Mutations in an antibody Fv directed at a cis-CaaD-like tautomerase

The target was a tautomerase cis-CaaD-like domain-containing protein from the Terrabacteria group.

Target sequence: MPYYQFTVPTGGATLQHKREIAAAVTKVHSEVTGAPAAYVHCSFAEVPAGSIFVAGEPVDGPRMVGLIRDGRSAEVRGRLIHGIADAWCGLTGDAKESLAIFLHEVPGANVMEDGVILPESADDPGAVH

Starting Fv, with heavy (HC) and light (LC) chains each numbered sequentially: VH: QVQLVQSGAEVKKPGASVKVSCKASGYTFIVDAINWVRQAPGQGLEWMGLIIPRNGITNYAQKLQGRVTMTTDTSTSTAYMELRSLRSDDTAVYYCARQGDDGRSDYWGQGTLVTVSS VL: DIQMTQSPSSLSASVGDRVTITCKASQNIGYALGWYQQKPGKAPKRLIYSADNLESGVPSRFSGSGSGTEFTLTISNLQPEDFATYYCQQSPGNSWTFGQGTKLEIK

All structures and binding effects described here came from computation, not measurement.

In the first step, predicted affinity with HC V31A and HC R104K was compromised. No reliable complex emerged. In CDR-H1, V31 had packed against target L118 and P119, and its backbone had hydrogen-bonded to target Y39. In CDR-H3, R104 had hydrogen-bonded to target S121 and the backbone of D70 and G71. Alanine offers less nonpolar surface than valine, and lysine fewer donor groups than arginine, so either mutation could have contributed.

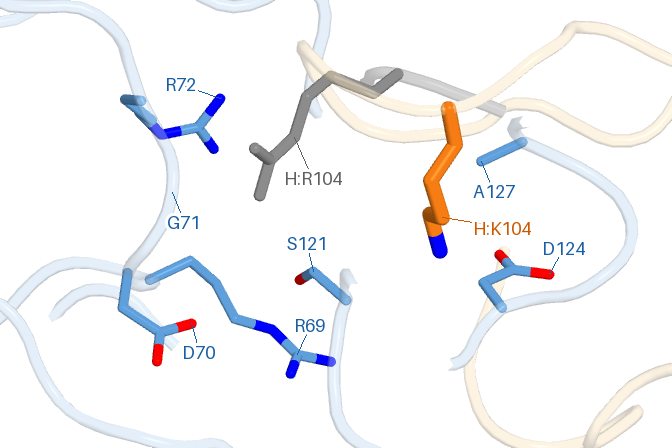
HC R104K laid onto the parent pose near target D70, G71 and S121, with the old side chain gray, the new one orange and target residues blue. Dashes in these pictures mark polar contacts in a single prediction; the description keeps to bonds found in a majority of the models.

With HC I52L and LC P92L, binding would probably be severely compromised. I52 in CDR-H2 had rested against target Y39, while P92 in CDR-L3 had only grazed target S30 and E31. Moving a methyl branch can spoil the fit against an aromatic ring, and removing proline frees a loop, but the variant gave no dependable pose in which to separate these effects.

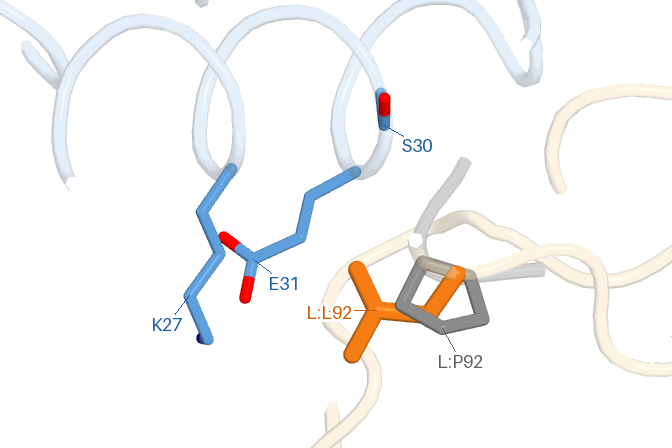
LC P92L beside target K27, S30 and E31.

For predicted binding, HC D32K with LC Y31G was strongly detrimental. The variant could not be placed with confidence. D32 in CDR-H1 had scarcely reached target Y39, whereas Y31 in CDR-L1 had lain against R79 in a target helix. Glycine removed a ring well suited to lying along arginine, although the HC charge reversal may also have mattered.

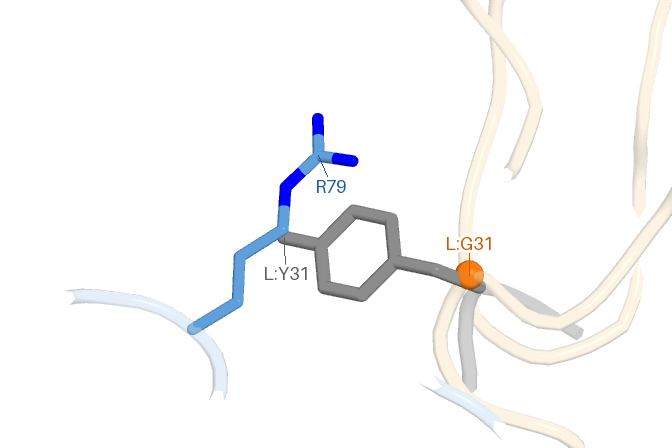
LC Y31G laid onto the parent pose beside target R79.

The computed affinity for LC G93F alone was reduced, and the pose became uncertain. G93 in CDR-L3 had formed a backbone-to-backbone hydrogen bond with target A37. So close an approach probably left little room for a side chain, or required a conformation most accessible to glycine.

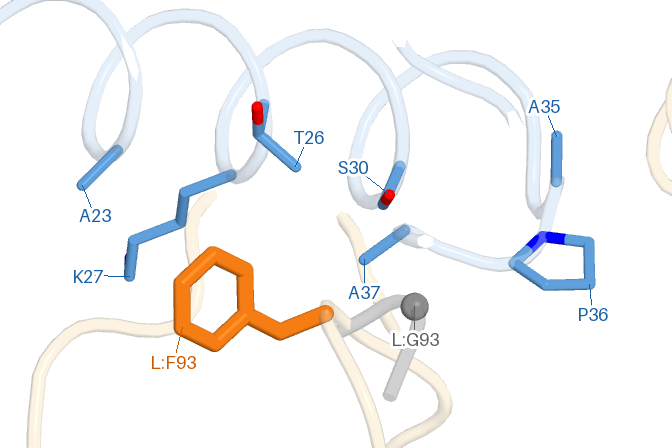
LC G93F near target S30, P36 and A37.

If HC R54K were made, binding would probably be improved. Like arginine, lysine at this CDR-H2 position formed salt bridges with target E113 and D114 and packed against Y39 and D114, though it no longer packed against E113. Its smaller charged group may have fitted the acidic loop more easily, but the contacts did not establish why. This variant became the parent sequence.

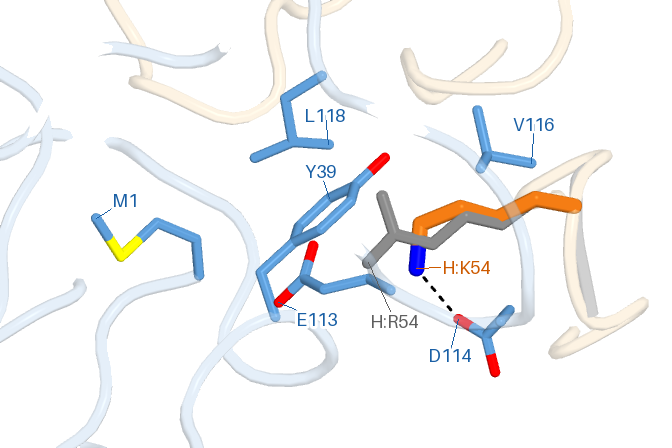
HC R54K among target Y39, E113 and D114.

For binding, HC R104K combined with the framework mutation LC Y49V was predicted to be highly detrimental. K104 formed a salt bridge with target D124 in place of arginine's hydrogen bonds to D70, G71 and S121, and V49 lost tyrosine's packing against target V128. The pose shifted, and HC V31 and HC D101 lost their interactions with target Y39. Both variants containing K104 had now fared poorly, suggesting a need for arginine's broad donor group, though neither isolated it.

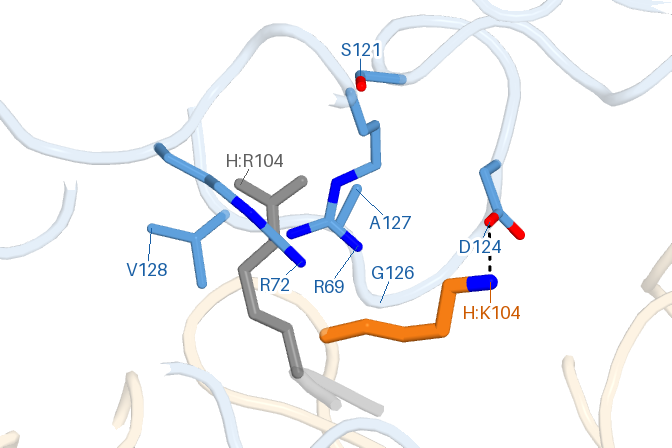
HC R104K near target R72, S121 and D124.

Predicted affinity with HC D32W and HC N55K fell sharply, and no credible pose remained. In the parent sequence, D32 lay near the like charge of target D124, and N55 in CDR-H2 merely brushed target D114. Removing a repulsion and adding a cation near an acid both looked chemically reasonable. Tryptophan's bulk may have disturbed CDR-H1, but the cause was unresolved.

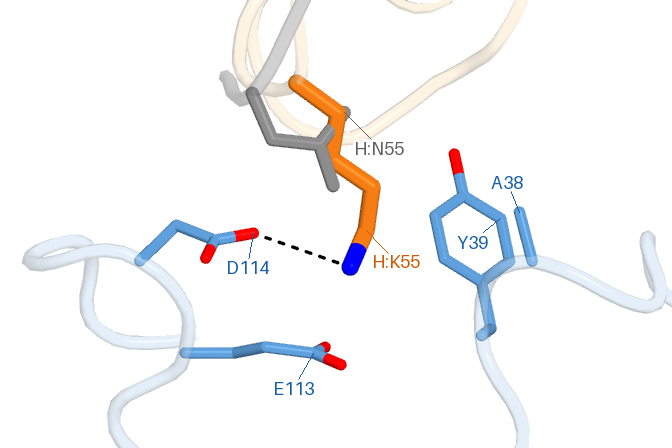
HC N55K near target E113 and D114.

With HC G100T and LC E55Q, binding was expected to improve. In CDR-H3, T100 only skimmed target P36, as glycine had, and in CDR-L2, Q55 lost a marginal contact with target V128. Elsewhere, HC D102 gained packing against target R69 and LC S50 a hydrogen bond to the target T33 backbone, while HC V2 and HC S105 released target P125 and D124, respectively. Any benefit therefore seemed indirect, perhaps through loop positioning. Both mutations entered the parent sequence.

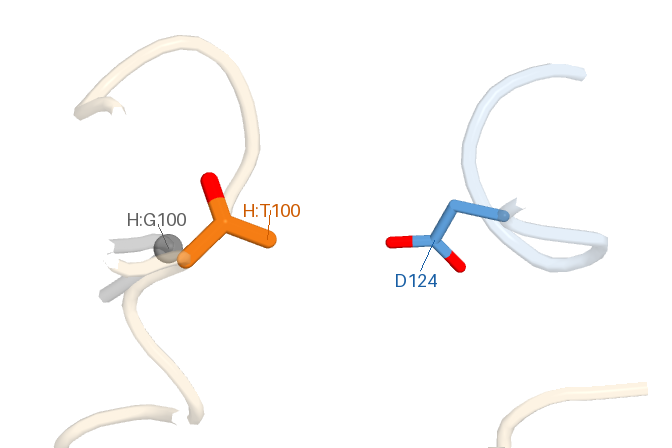
HC G100T with target D124.

For modelled binding, HC D101S with LC G93D was detrimental. S101 in CDR-H3 still packed against target Y39 and avoided the like charge of E113, but gave up the salt bridge to R69. LC D93 lost glycine's backbone hydrogen bonds to target S30 and A37, consistent with that site's apparent intolerance of side chains. LC N94 gained packing against target A37, while LC S50 lost its bond to target T33.

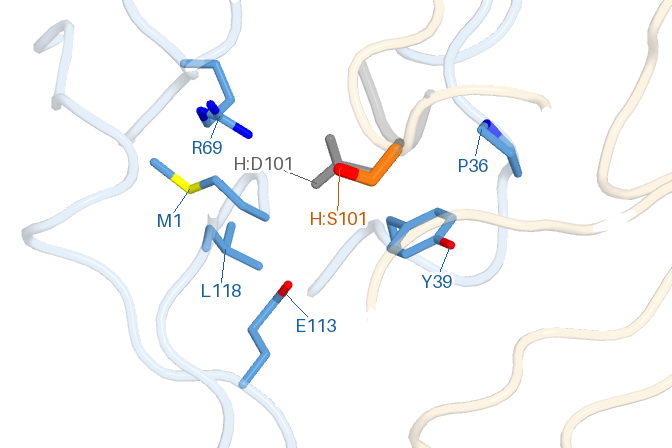
HC D101S among target Y39, R69 and E113.

The computed affinity for HC V31Y with HC T100W was greatly compromised. Valine had fitted against target L118 and P119, and threonine had lain at the edge of target P36. Large aromatic groups at these positions may have crowded the loops, but without a trustworthy pose neither could be singled out.

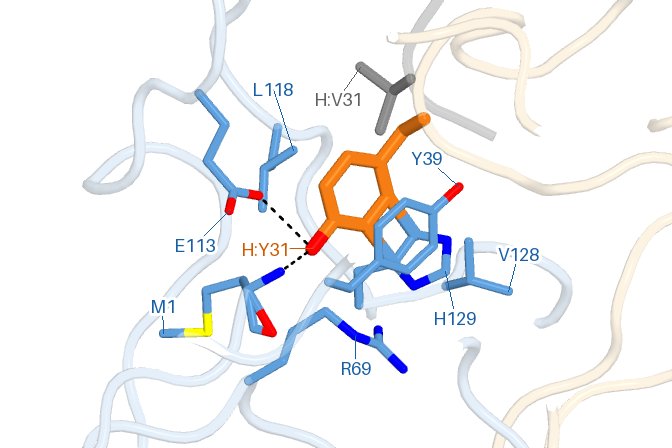
HC V31Y near target Y39, R69 and L118.

If the reversion HC K54R were made together with LC N53T, binding would probably weaken. Arginine kept the salt bridges to target E113 and D114 and added packing against Y39 and E113. In CDR-L2, T53 lost asparagine's faint contacts with target V76 and R79. Despite the extra packing, the result agreed with the earlier preference for lysine, although the LC mutation could have contributed.

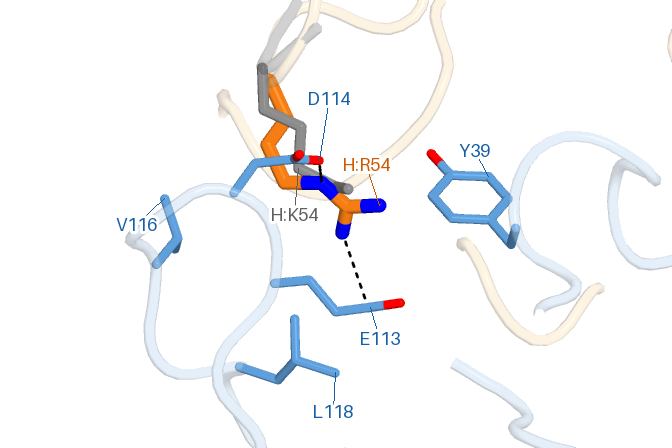
HC K54R beside target Y39, E113 and D114.

For predicted binding, HC T28I with HC D101S was unfavorable. In CDR-H1, I28 packed against target V116, whereas threonine had met P119. S101 again forfeited the salt bridge to target R69. Also lost were the HC K54 salt bridge to target E113, HC I57 packing against target A38 and the HC R104 hydrogen bond to target S121, suggesting a wider loosening of the interface.

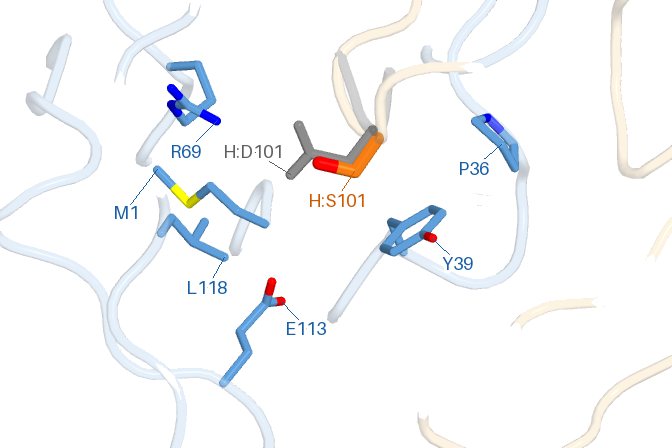
HC D101S near target Y39, R69 and L118.

Predicted affinity with HC G103N and LC P92L was improved. Glycine in CDR-H3 had hardly engaged target T33 to A35, but N103 hydrogen-bonded to the T33 backbone and packed against G34 and A35, a natural role for a small amide. LC L92 turned proline's glancing contact into packing against target S30 and E31. LC S91 gained a hydrogen bond and packing at target G34, and LC N94 packed against A37, although LC S50 lost its bond to the V32 backbone. Both mutations joined the parent sequence. The tolerance of L92 here suggested that HC I52L had been the liability in the second step.

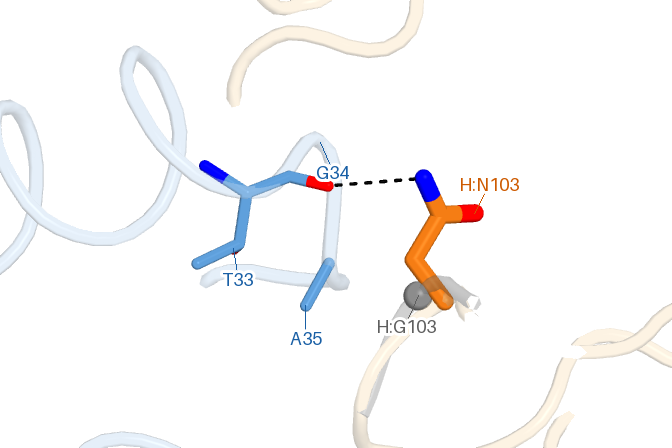
HC G103N against target T33, G34 and A35.

With HC I30Y and HC D101P, binding would probably be compromised. Y30 in CDR-H1 preserved isoleucine's packing against target V116 and extended it to D114. P101 still met target Y39 but could not pair with R69, and HC I57 lost contact with target A38. The added aromatic surface apparently did not compensate for the missing carboxylate or proline's constraint on the loop.

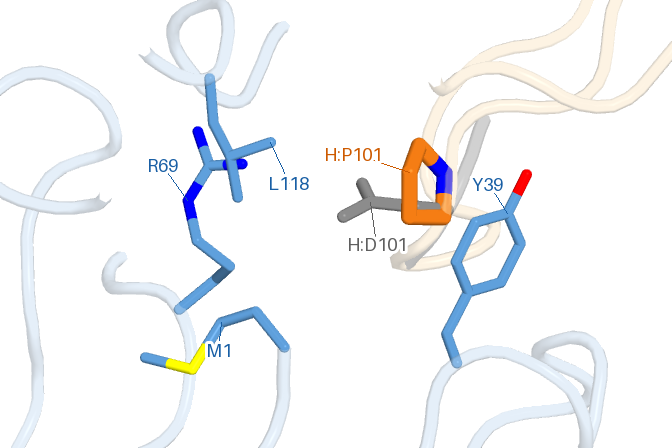
HC D101P beside target Y39 and R69.

For computed binding, HC D101F with the reversion HC N103G was severely detrimental. F101 packed broadly against target Y39, R69, L118 and P119 but supplied no countercharge to R69, which now also lay close to the positive HC R104. G103 gave up asparagine's hydrogen bond and packing at target T33 to A35, and LC S91 stopped packing against target G34. Greater nonpolar contact seemed a poor exchange for these interactions.

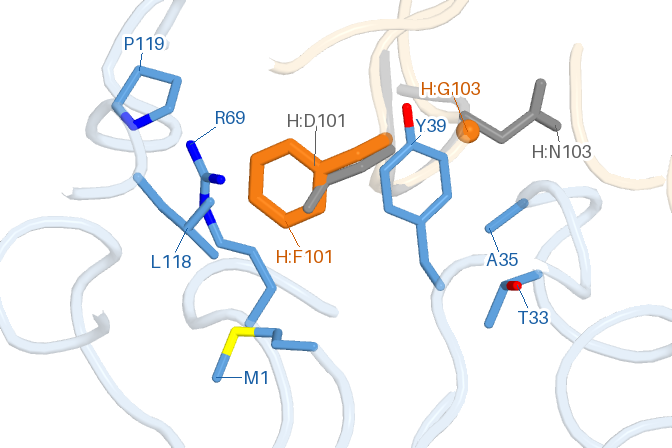
HC D101F and HC N103G with target T33, A35, Y39, R69 and L118.

Predicted affinity with LC L92V and LC N94D was essentially unaltered. The shorter V92 still packed against target E31 but no longer against S30. D94, similar in shape to asparagine, preserved the packing and hydrogen bonds at the target A37 and A38 backbone. These CDR-L3 positions appeared to accept modest changes, and the parent sequence was retained.

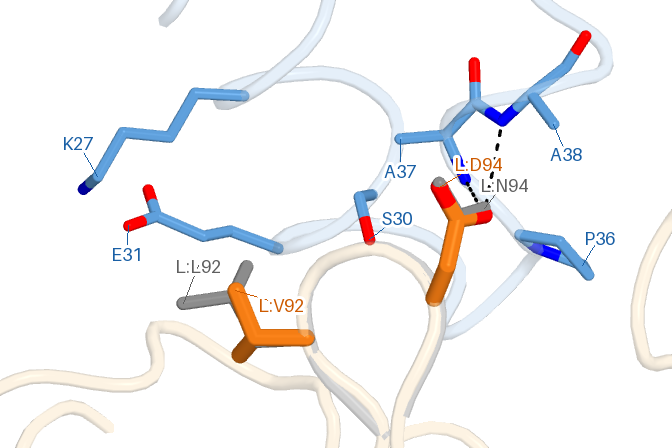
LC L92V and LC N94D near target S30, E31, A37 and A38.

If HC A33I were made, binding would probably be greatly weakened. Isoleucine at this CDR-H1 position packed against target P36 and Y39 but lost alanine's backbone hydrogen bond to Y39. HC I52 also lost contact with target Y39, while HC T28 and HC V31 gained contact with target V116 and released P119 and L118, respectively. The branched side chain seemed to act as a wedge, disturbing the fit of its neighbors.

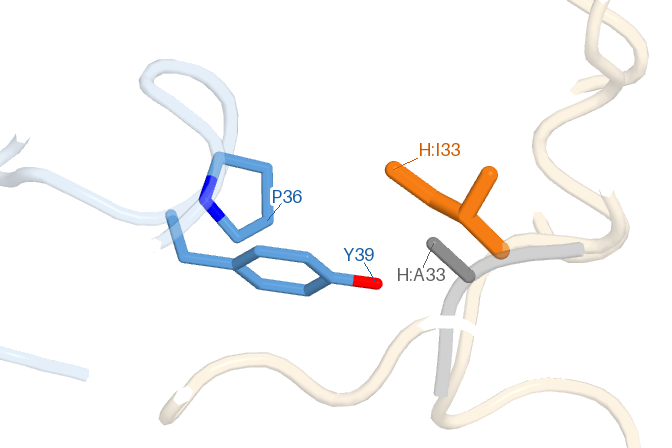
HC A33I against target P36 and Y39.

The best design carried HC R54K, G100T and G103N with LC E55Q and P92L. It had a confidently modelled interface and was predicted to bind far better than the starting Fv.

Final sequence: VH: QVQLVQSGAEVKKPGASVKVSCKASGYTFIVDAINWVRQAPGQGLEWMGLIIPKNGITNYAQKLQGRVTMTTDTSTSTAYMELRSLRSDDTAVYYCARQTDDNRSDYWGQGTLVTVSS VL: DIQMTQSPSSLSASVGDRVTITCKASQNIGYALGWYQQKPGKAPKRLIYSADNLQSGVPSRFSGSGSGTEFTLTISNLQPEDFATYYCQQSLGNSWTFGQGTKLEIK

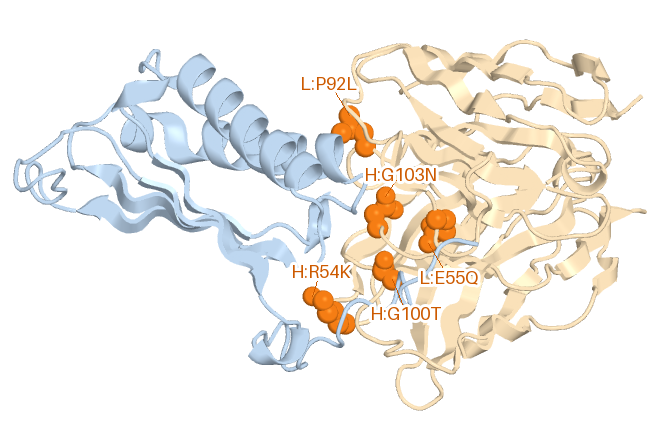
The final complex, with the target pale blue, the binder pale orange and side chains that differ from the start shown as orange spheres.

Overall, the predictions favored close backbone contact along target S30 to Y39. Target Y39 was held by the backbone of HC V31 and A33 and the side chain of HC I52, with V31 also covering target L118 and P119. Small residues were preferred at HC 33 and LC 93, where single bulky replacements lowered predicted binding. The amide of HC N103 and an aliphatic residue at LC 92 were favored as a pair, and LC 94 accepted asparagine or aspartate.

Around this center, the predictions favored lysine at HC 54 for target E113 and D114, aspartate at HC 101 for target R69, and arginine at HC 104 for the target D70 and G71 backbone and S121. LC Y31 and D52 supplied a ring and a countercharge for target R79. Of these preferences, only the lysine was tested alone. The changes to avoid were those that crowded a close backbone approach or traded a salt bridge or hydrogen bond for extra nonpolar surface.